User: My target is BurJ1DRAFT_4417, a UPF0235 protein from Burkholderiales, and my starting design is a 92-residue minibinder.

Target: MRQSNKLSTAPGANPTWLRADGPAACVLDVSVVPGAKRSELAGLHDGALRIKLAAPPVDGKANAALEKLLAQWLDLPQRDVQLLRGQTSRRKTLRVQAAAETVQAAITARLPARGDAAMTTDQE

Starting binder: MSLADRILERLFEAIVEEIVEMRRRLGPEERRALRYAMFTYLAEEFGRRARELVREARRRGDRELARELVRAYNAFRRSFARHVAKYYELIA

The two are predicted to dock like this:
Amino acid sequence: MRQSNKLSTAPGANPTWLRADGPAACVLDVSVVPGAKRSELAGLHDGALRIKLAAPPVDGKANAALEKLLAQWLDLPQRDVQLLRGQTSRRKTLRVQAAAETVQAAITARLPARGDAAMTTDQE
Amino acid sequence: MSLADRILERLFEAIVEEIVEMRRRLGPEERRALRYAMFTYLAEEFGRRARELVREARRRGDRELARELVRAYNAFRRSFARHVAKYYELIA
């Protein structure tokens, strides 16, 4: 590789939880833990994106809550996040109407792995 | 649009410009192979530089700017996909 300003992070492998589905859509693999007090991104589980979900463990409500949560995290209309598989399983697959790389960047911005993903004002 | 919003928007744009310049030095095969890495770099570098700006404002005693930058960063983070989408064709 030519000597240029290299990225400061390890090379980004294709994420195991995300694949492109054409230039404007992608497929997201998640593993859902329902019944949490707070919805949050909890890393990876068996190659899927682990999501703790503040919804009762009732399939219809949990599935709708998941679609709504991901749409909110990705700043998309809820109709642009649709459950494809896993209606009654913790392992779920969703189609997202956004480019894979855009979804990856948005999820990366929410991960706590590189320090605090959100800043606080508690130094006041 | 607050001053802090404008500062962070310009910061984001500066990182995009750096990525575009990096891409110019790459062949087509390298561009495709490093695509996910460039988007990961954008997200992580924006967060790192935004935190540096907050620390600088605090060191100068500008508490109001520091607070505004924190709020603007957290708002920017919540809409990160929309901000990335504006420049997708340049980076992808």

Where is the site?

Reply: It centres on the target helix running from Ala100 to Arg110, flanked by an N-terminal loop and the tail around Met119. The binder faces it mainly with helices 2 and 3. Every structure and binding outcome here is computed, not measured.

User: The first round is p.Leu34Tyr/p.Tyr36Phe, in helix 2. Leu34 has no steady contact; Tyr36 touches target Asn14, Pro15, Glu101 and Gln104. Does binding get worse or better?

Reply: Better, by prediction, so this becomes the current lead. Tyr34 reaches target Leu7 and Pro11, while Phe36 adds Ala100. Extra nonpolar contact probably helps, though neither substitution is isolated.

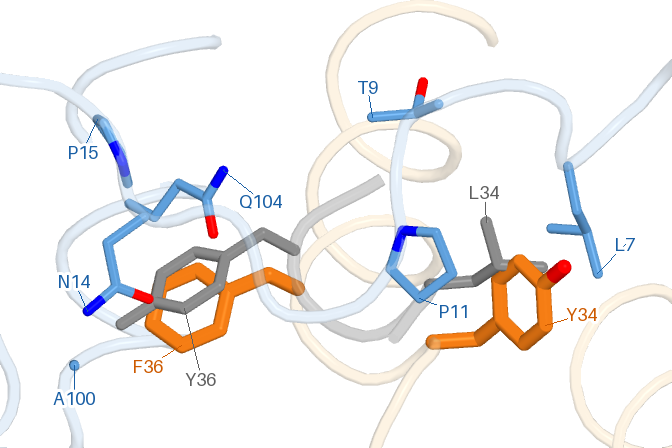
Substitutions p.Leu34Tyr/p.Tyr36Phe, with old side chains gray, new ones orange, and target residues including Leu7, Pro11 and Ala100 blue. Throughout, dashed lines are the polar contacts of just the one model drawn; the description keeps to bonds found in a majority of the models.

User: In what direction would p.Tyr34Trp/p.Phe39Tyr move binding? Tyr34 rests on target Leu7 and Pro11, Phe39 on Glu101 and Ala105.

Reply: Sharply downward, in the prediction. No reliable pose emerges, so crowding by either larger side chain is only a guess.

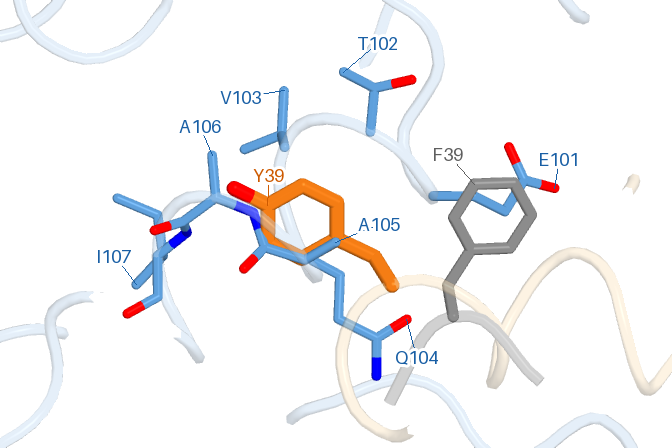
Substitution p.Phe39Tyr, overlaid on the earlier pose, near target Glu101 and Ala105.

User: What is the expected effect of p.Tyr34Gln/p.Arg51Tyr? Tyr34 has those same contacts; Arg51, in helix 2, touches target Gly115 and Met119 and salt-bridges Asp116.

Reply: It is expected to diminish binding. Gln34 makes no lasting contact, and Tyr51 keeps only Met119. Losing either the ring's packing or the charge pair could be responsible.

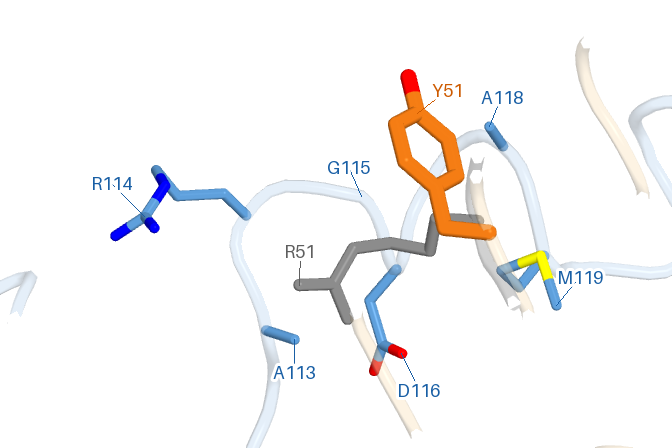
Substitution p.Arg51Tyr near target Gly115, Asp116 and Met119.

User: Does p.Tyr34Asp/p.Ala43Leu gain or lose affinity? Tyr34 still covers the target loop, and Ala43 sits against target Ala105, Thr108 and Ala109.

Reply: It loses much predicted affinity, and its placement is uncertain. Aspartate may suit that nonpolar loop patch poorly, or leucine may not fit between the helices.

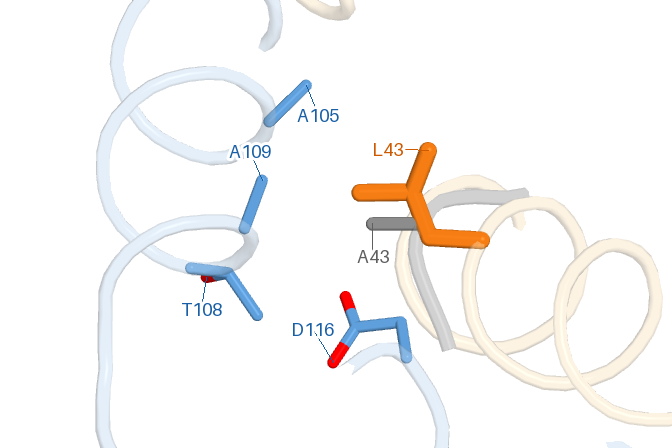
Substitution p.Ala43Leu beside target Ala105, Thr108 and Ala109.

User: Is p.Arg58Tyr/p.Arg77Met worse or better? Arg58 hydrogen-bonds to target Ala118's backbone. Arg77, in helix 3, bonds to the backbone of Ala109 and Arg110 and pairs with Asp116.

Reply: Much worse, most likely, with no dependable pose. Both replacements remove a positive, hydrogen-bonding group, which plausibly suits backbone oxygens and an acidic tail.

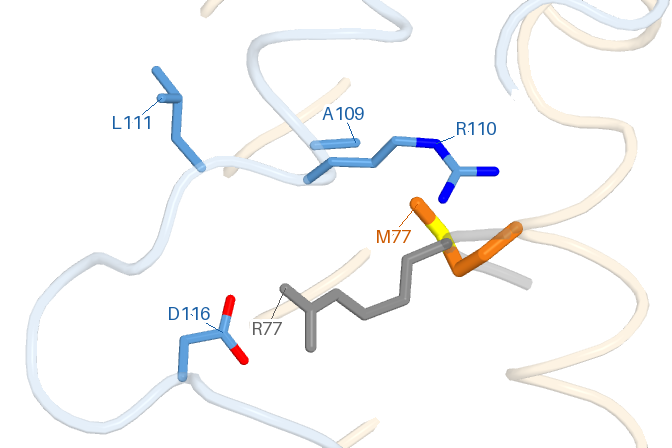
Substitution p.Arg77Met near target Ala109, Arg110 and Asp116.

User: Which way would p.Tyr73Ile move binding? This helix 3 tyrosine hydrogen-bonds to target Asp116 and leans on Met119.

Reply: Downward, as modelled. Ile73 retains only Met119, and binder Asn74, Arg77 and Arg78 also lose contacts. The ring may help support this whole patch.

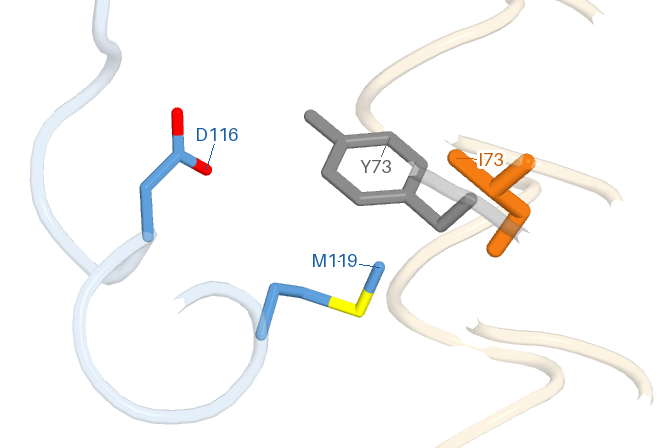
Substitution p.Tyr73Ile beside target Asp116 and Met119.

User: What should I expect from p.Met22Phe/p.Ala37Asn/p.Val54Ala? Met22, in helix 1, touches target Leu7; Ala37 grazes Thr9; Val54 contacts Met119.

Reply: Weaker predicted binding. Phe22 and Ala54 keep their partners, and Asn37 only brushes the loop. Binder Arg51 loses target Gly115 and Tyr73 loses Asp116, suggesting a looser hold on the tail, though no single substitution can be blamed.

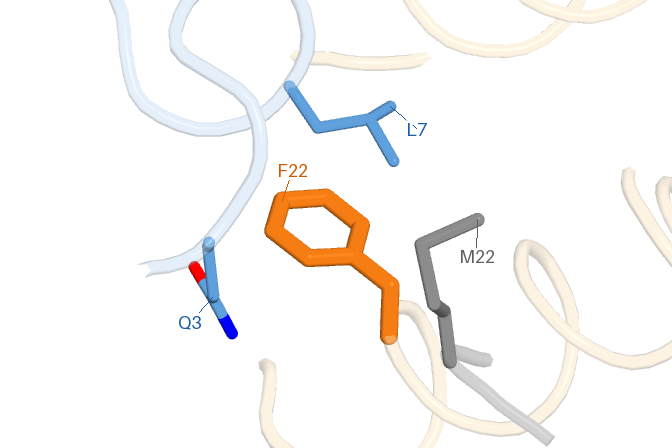
Substitution p.Met22Phe near target Gln3 and Leu7.

User: Does p.Met22Leu/p.Leu90Glu gain or lose affinity? Met22 touches target Leu7; Leu90, in helix 3, has no regular partner.

Reply: Neither; predicted affinity is roughly conserved, and the current lead stays. Neither new residue makes steady contact, so Met22's packing seems dispensable.

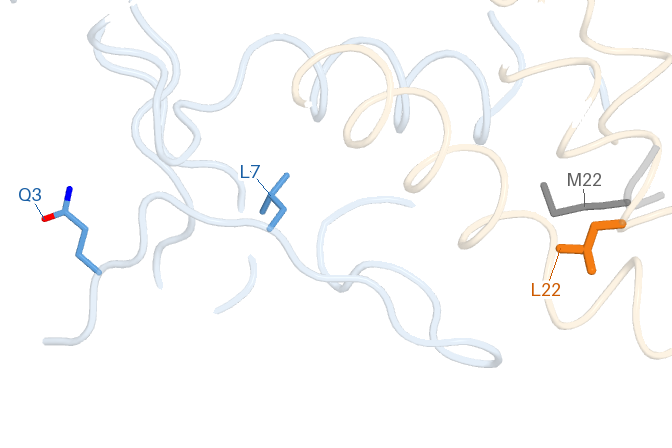
Substitution p.Met22Leu near target Gln3 and Leu7.

User: Is p.Phe36Tyr/p.Arg82Gln worse or better? Phe36 lies among target Asn14, Pro15, Ala100, Glu101 and Gln104; Arg82, in helix 3, salt-bridges Asp75.

Reply: Far worse, most likely. Tyr36 keeps those neighbours, but Gln82 scarcely reaches Asp75. The lost charge pair is a plausible cause, although the added hydroxyl could contribute.

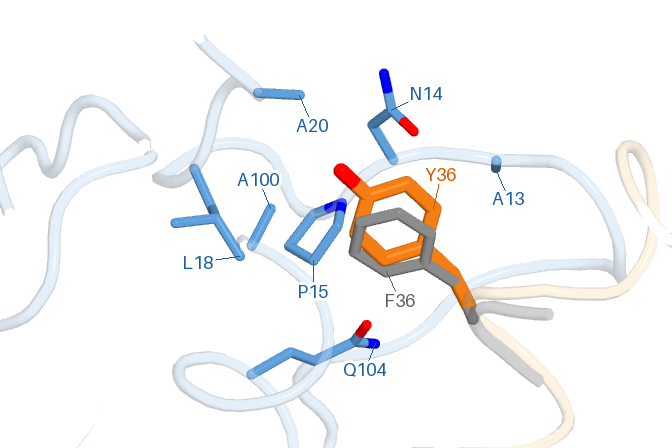
Substitution p.Phe36Tyr among target Asn14, Pro15, Ala100 and Gln104.

User: Where would p.Phe36Arg/p.Tyr88Met take binding? Phe36 occupies that same pocket; Tyr88, late in helix 3, touches target Ala99 and hydrogen-bonds to Glu101.

Reply: Steeply downward, by prediction, without a trustworthy pose. Putting a charge in a partly nonpolar pocket may be costly, but the two effects cannot be separated.

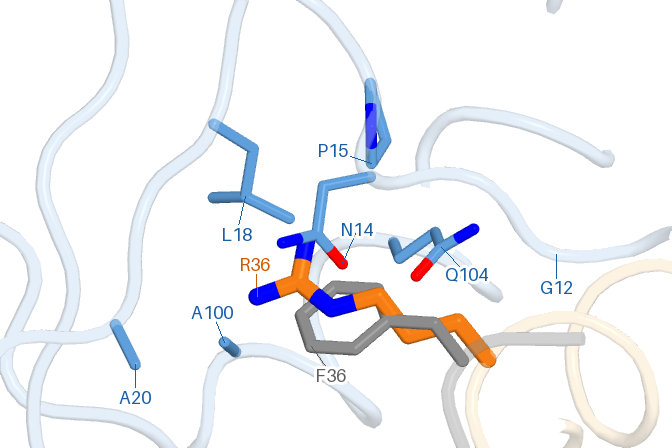
Substitution p.Phe36Arg near target Pro15, Leu18 and Ala100.

User: What is expected of p.Val70Met/p.Phe80Thr, in helix 3? Val70 contacts target Met119 and Thr120; Phe80 covers Ala105, Ala106 and Ala109.

Reply: It is expected to diminish binding greatly, and the pose is unresolved. Threonine probably cannot cover those alanines as a ring does, though Met70 might also interfere.

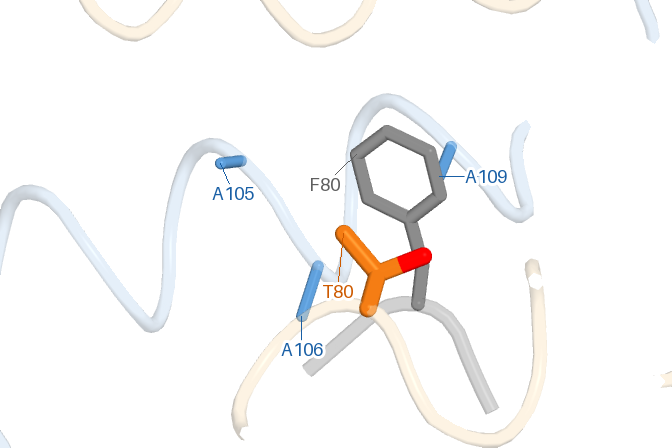
Substitution p.Phe80Thr opposite target Ala105, Ala106 and Ala109.

User: Does p.Ile19Val/p.Phe36Trp gain or lose affinity? Ile19, in helix 1, has no steady contact; Phe36 sits between the target's loop and helix.

Reply: Neither; computed affinity holds about level, so the current lead remains. Val19 stays out of contact. Trp36 adds target Ala13, Leu18 and a backbone hydrogen bond to Gln104, but leaves Glu101. The pocket apparently tolerates a larger ring.

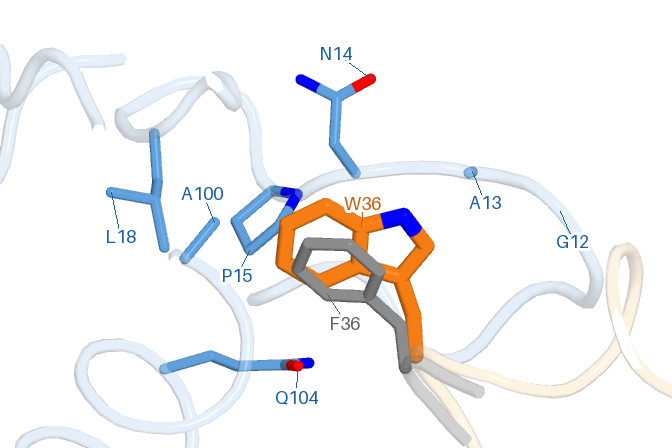
Substitution p.Phe36Trp near target Ala13, Leu18 and Gln104.

User: Is p.Arg25Ala/p.Met38Leu/p.Asn74Lys worse or better? Arg25 has no stable partner, Met38 grazes target Leu7, and Asn74 hydrogen-bonds to Met119's backbone.

Reply: Better, most likely, and it becomes the current lead. Ala25 and Leu38 lack steady contacts; Lys74 only skims Met119. Binder Arg51 gains a bond to target Arg114's backbone and Val84 meets Ala105, while Tyr73 and Arg77 lose hydrogen bonds. These mixed shifts don't clearly explain the gain.

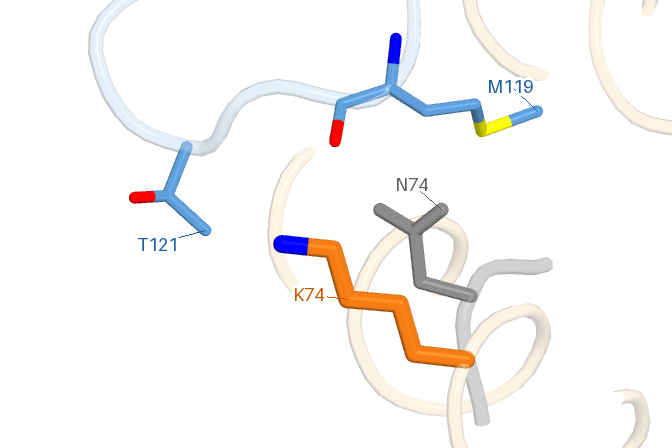
Substitution p.Asn74Lys near target Met119 and Thr121.

User: Which way would p.Phe39Ala/p.Glu44Leu, in helix 2, move binding? Phe39 touches target Glu101 and Ala105; Glu44 touches Thr108.

Reply: Upward, in the prediction, making this the current lead. Ala39 meets Glu101 and Gln104, Leu44 keeps Thr108, and binder Phe36 trades Glu101 for Leu18. Less bulk may let the helix settle, or leucine may better suit threonine's methyl group.

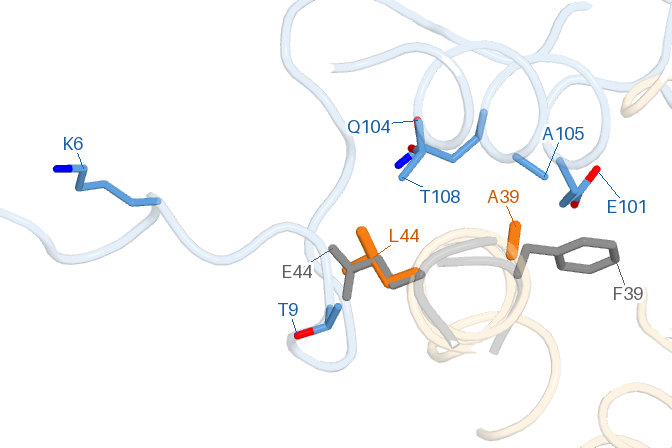
Substitutions p.Phe39Ala/p.Glu44Leu near target Glu101, Gln104 and Thr108.

User: What is the expected effect of p.Leu44Val/p.Ala50Pro? Leu44 rests on target Thr108; Ala50 lightly touches Met119.

Reply: Greatly diminished binding is expected. Val44 hardly reaches Thr108, Pro50 still only grazes Met119, and binder Phe36 loses Leu18. Proline may distort helix 2, and valine may be too short.

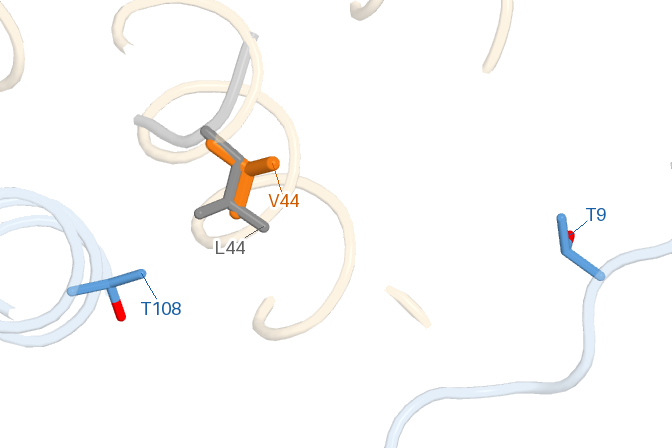
Substitution p.Leu44Val near target Thr9 and Thr108.

User: Does p.Tyr88Leu gain or lose affinity? Tyr88 contacts target Ala99 and Glu101, hydrogen-bonding to the latter.

Reply: It gains predicted affinity and becomes the current lead. Leu88 keeps only Ala99, so the hydrogen bond appears unnecessary. The contacts alone don't account for the improvement.

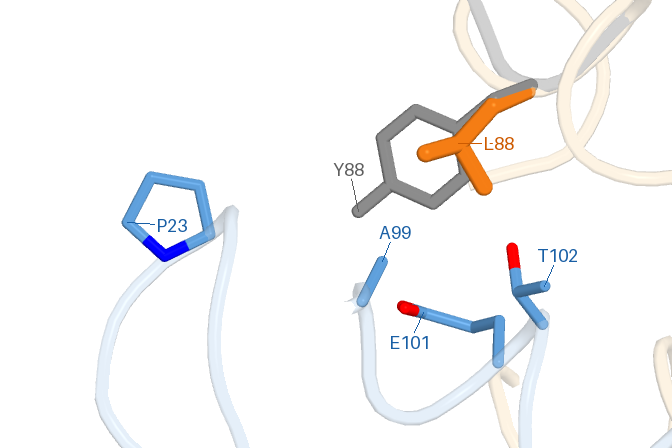
Substitution p.Tyr88Leu beside target Ala99 and Glu101.

User: Is p.Gly47Glu worse or better? Gly47, in helix 2, has no lasting contact.

Reply: Most likely neither, so it isn't kept. Glu47 brushes target Ala113, while binder Arg51 loses Arg114 and Gly115, contacts that may matter little.

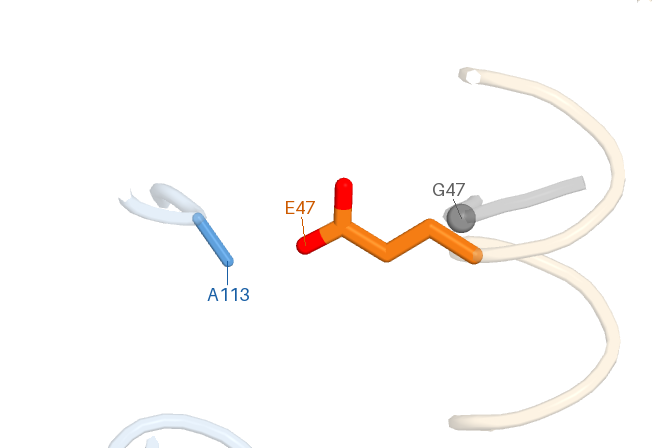
Substitution p.Gly47Glu near target Ala113.

User: In what direction would p.Ala33Gln move binding? Ala33, in helix 2, shares a backbone hydrogen bond with target Gly12.

Reply: Predicted binding stays about put, and the current lead stands. Gln33 just grazes Gly12, suggesting that bond contributes little.

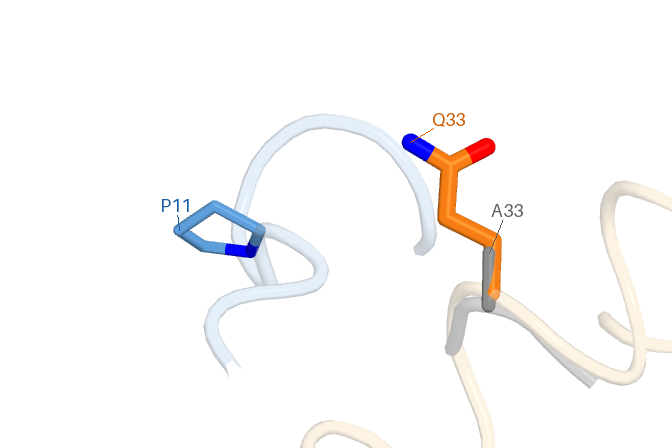
Substitution p.Ala33Gln near target Pro11.

User: Which design is best overall, and what does this target want?

Reply: The best carries p.Arg25Ala/p.Leu34Tyr/p.Tyr36Phe/p.Met38Leu/p.Phe39Ala/p.Glu44Leu/p.Asn74Lys/p.Tyr88Leu. It is predicted to bind far better than the start, with a confidently modelled interface.

Final binder: MSLADRILERLFEAIVEEIVEMRRALGPEERRAYRFALATYLALEFGRRARELVREARRRGDRELARELVRAYKAFRRSFARHVAKYLELIA

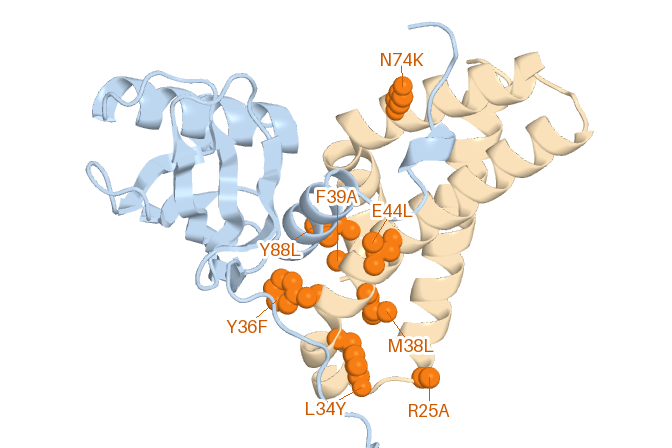
The final complex, target pale blue and binder pale orange, with side chains that differ from the start as orange spheres.

The predictions favor nonpolar cover for the target helix: small binder residues at 39 and 43, leucine at 44 against Thr108, phenylalanine at 80 over the alanines, and leucine at 88 against Ala99. At the target's N-terminal loop, they favor tyrosine at binder position 34 and phenylalanine or tryptophan at 36.

Around the tail, they favor binder Val54, Val70 and Tyr73 enclosing target Met119, with arginines at 51, 58 and 77. Binder Arg35, Arg51 and Arg82 supply positive partners for target Glu101, Asp116 and Asp75.

They disfavor isoleucine at binder position 73. Charges at 34 or 36, bulk at 43, a small polar residue at 80, proline within helix 2 and removal of interface arginines also look best avoided, though each was tested only alongside another substitution.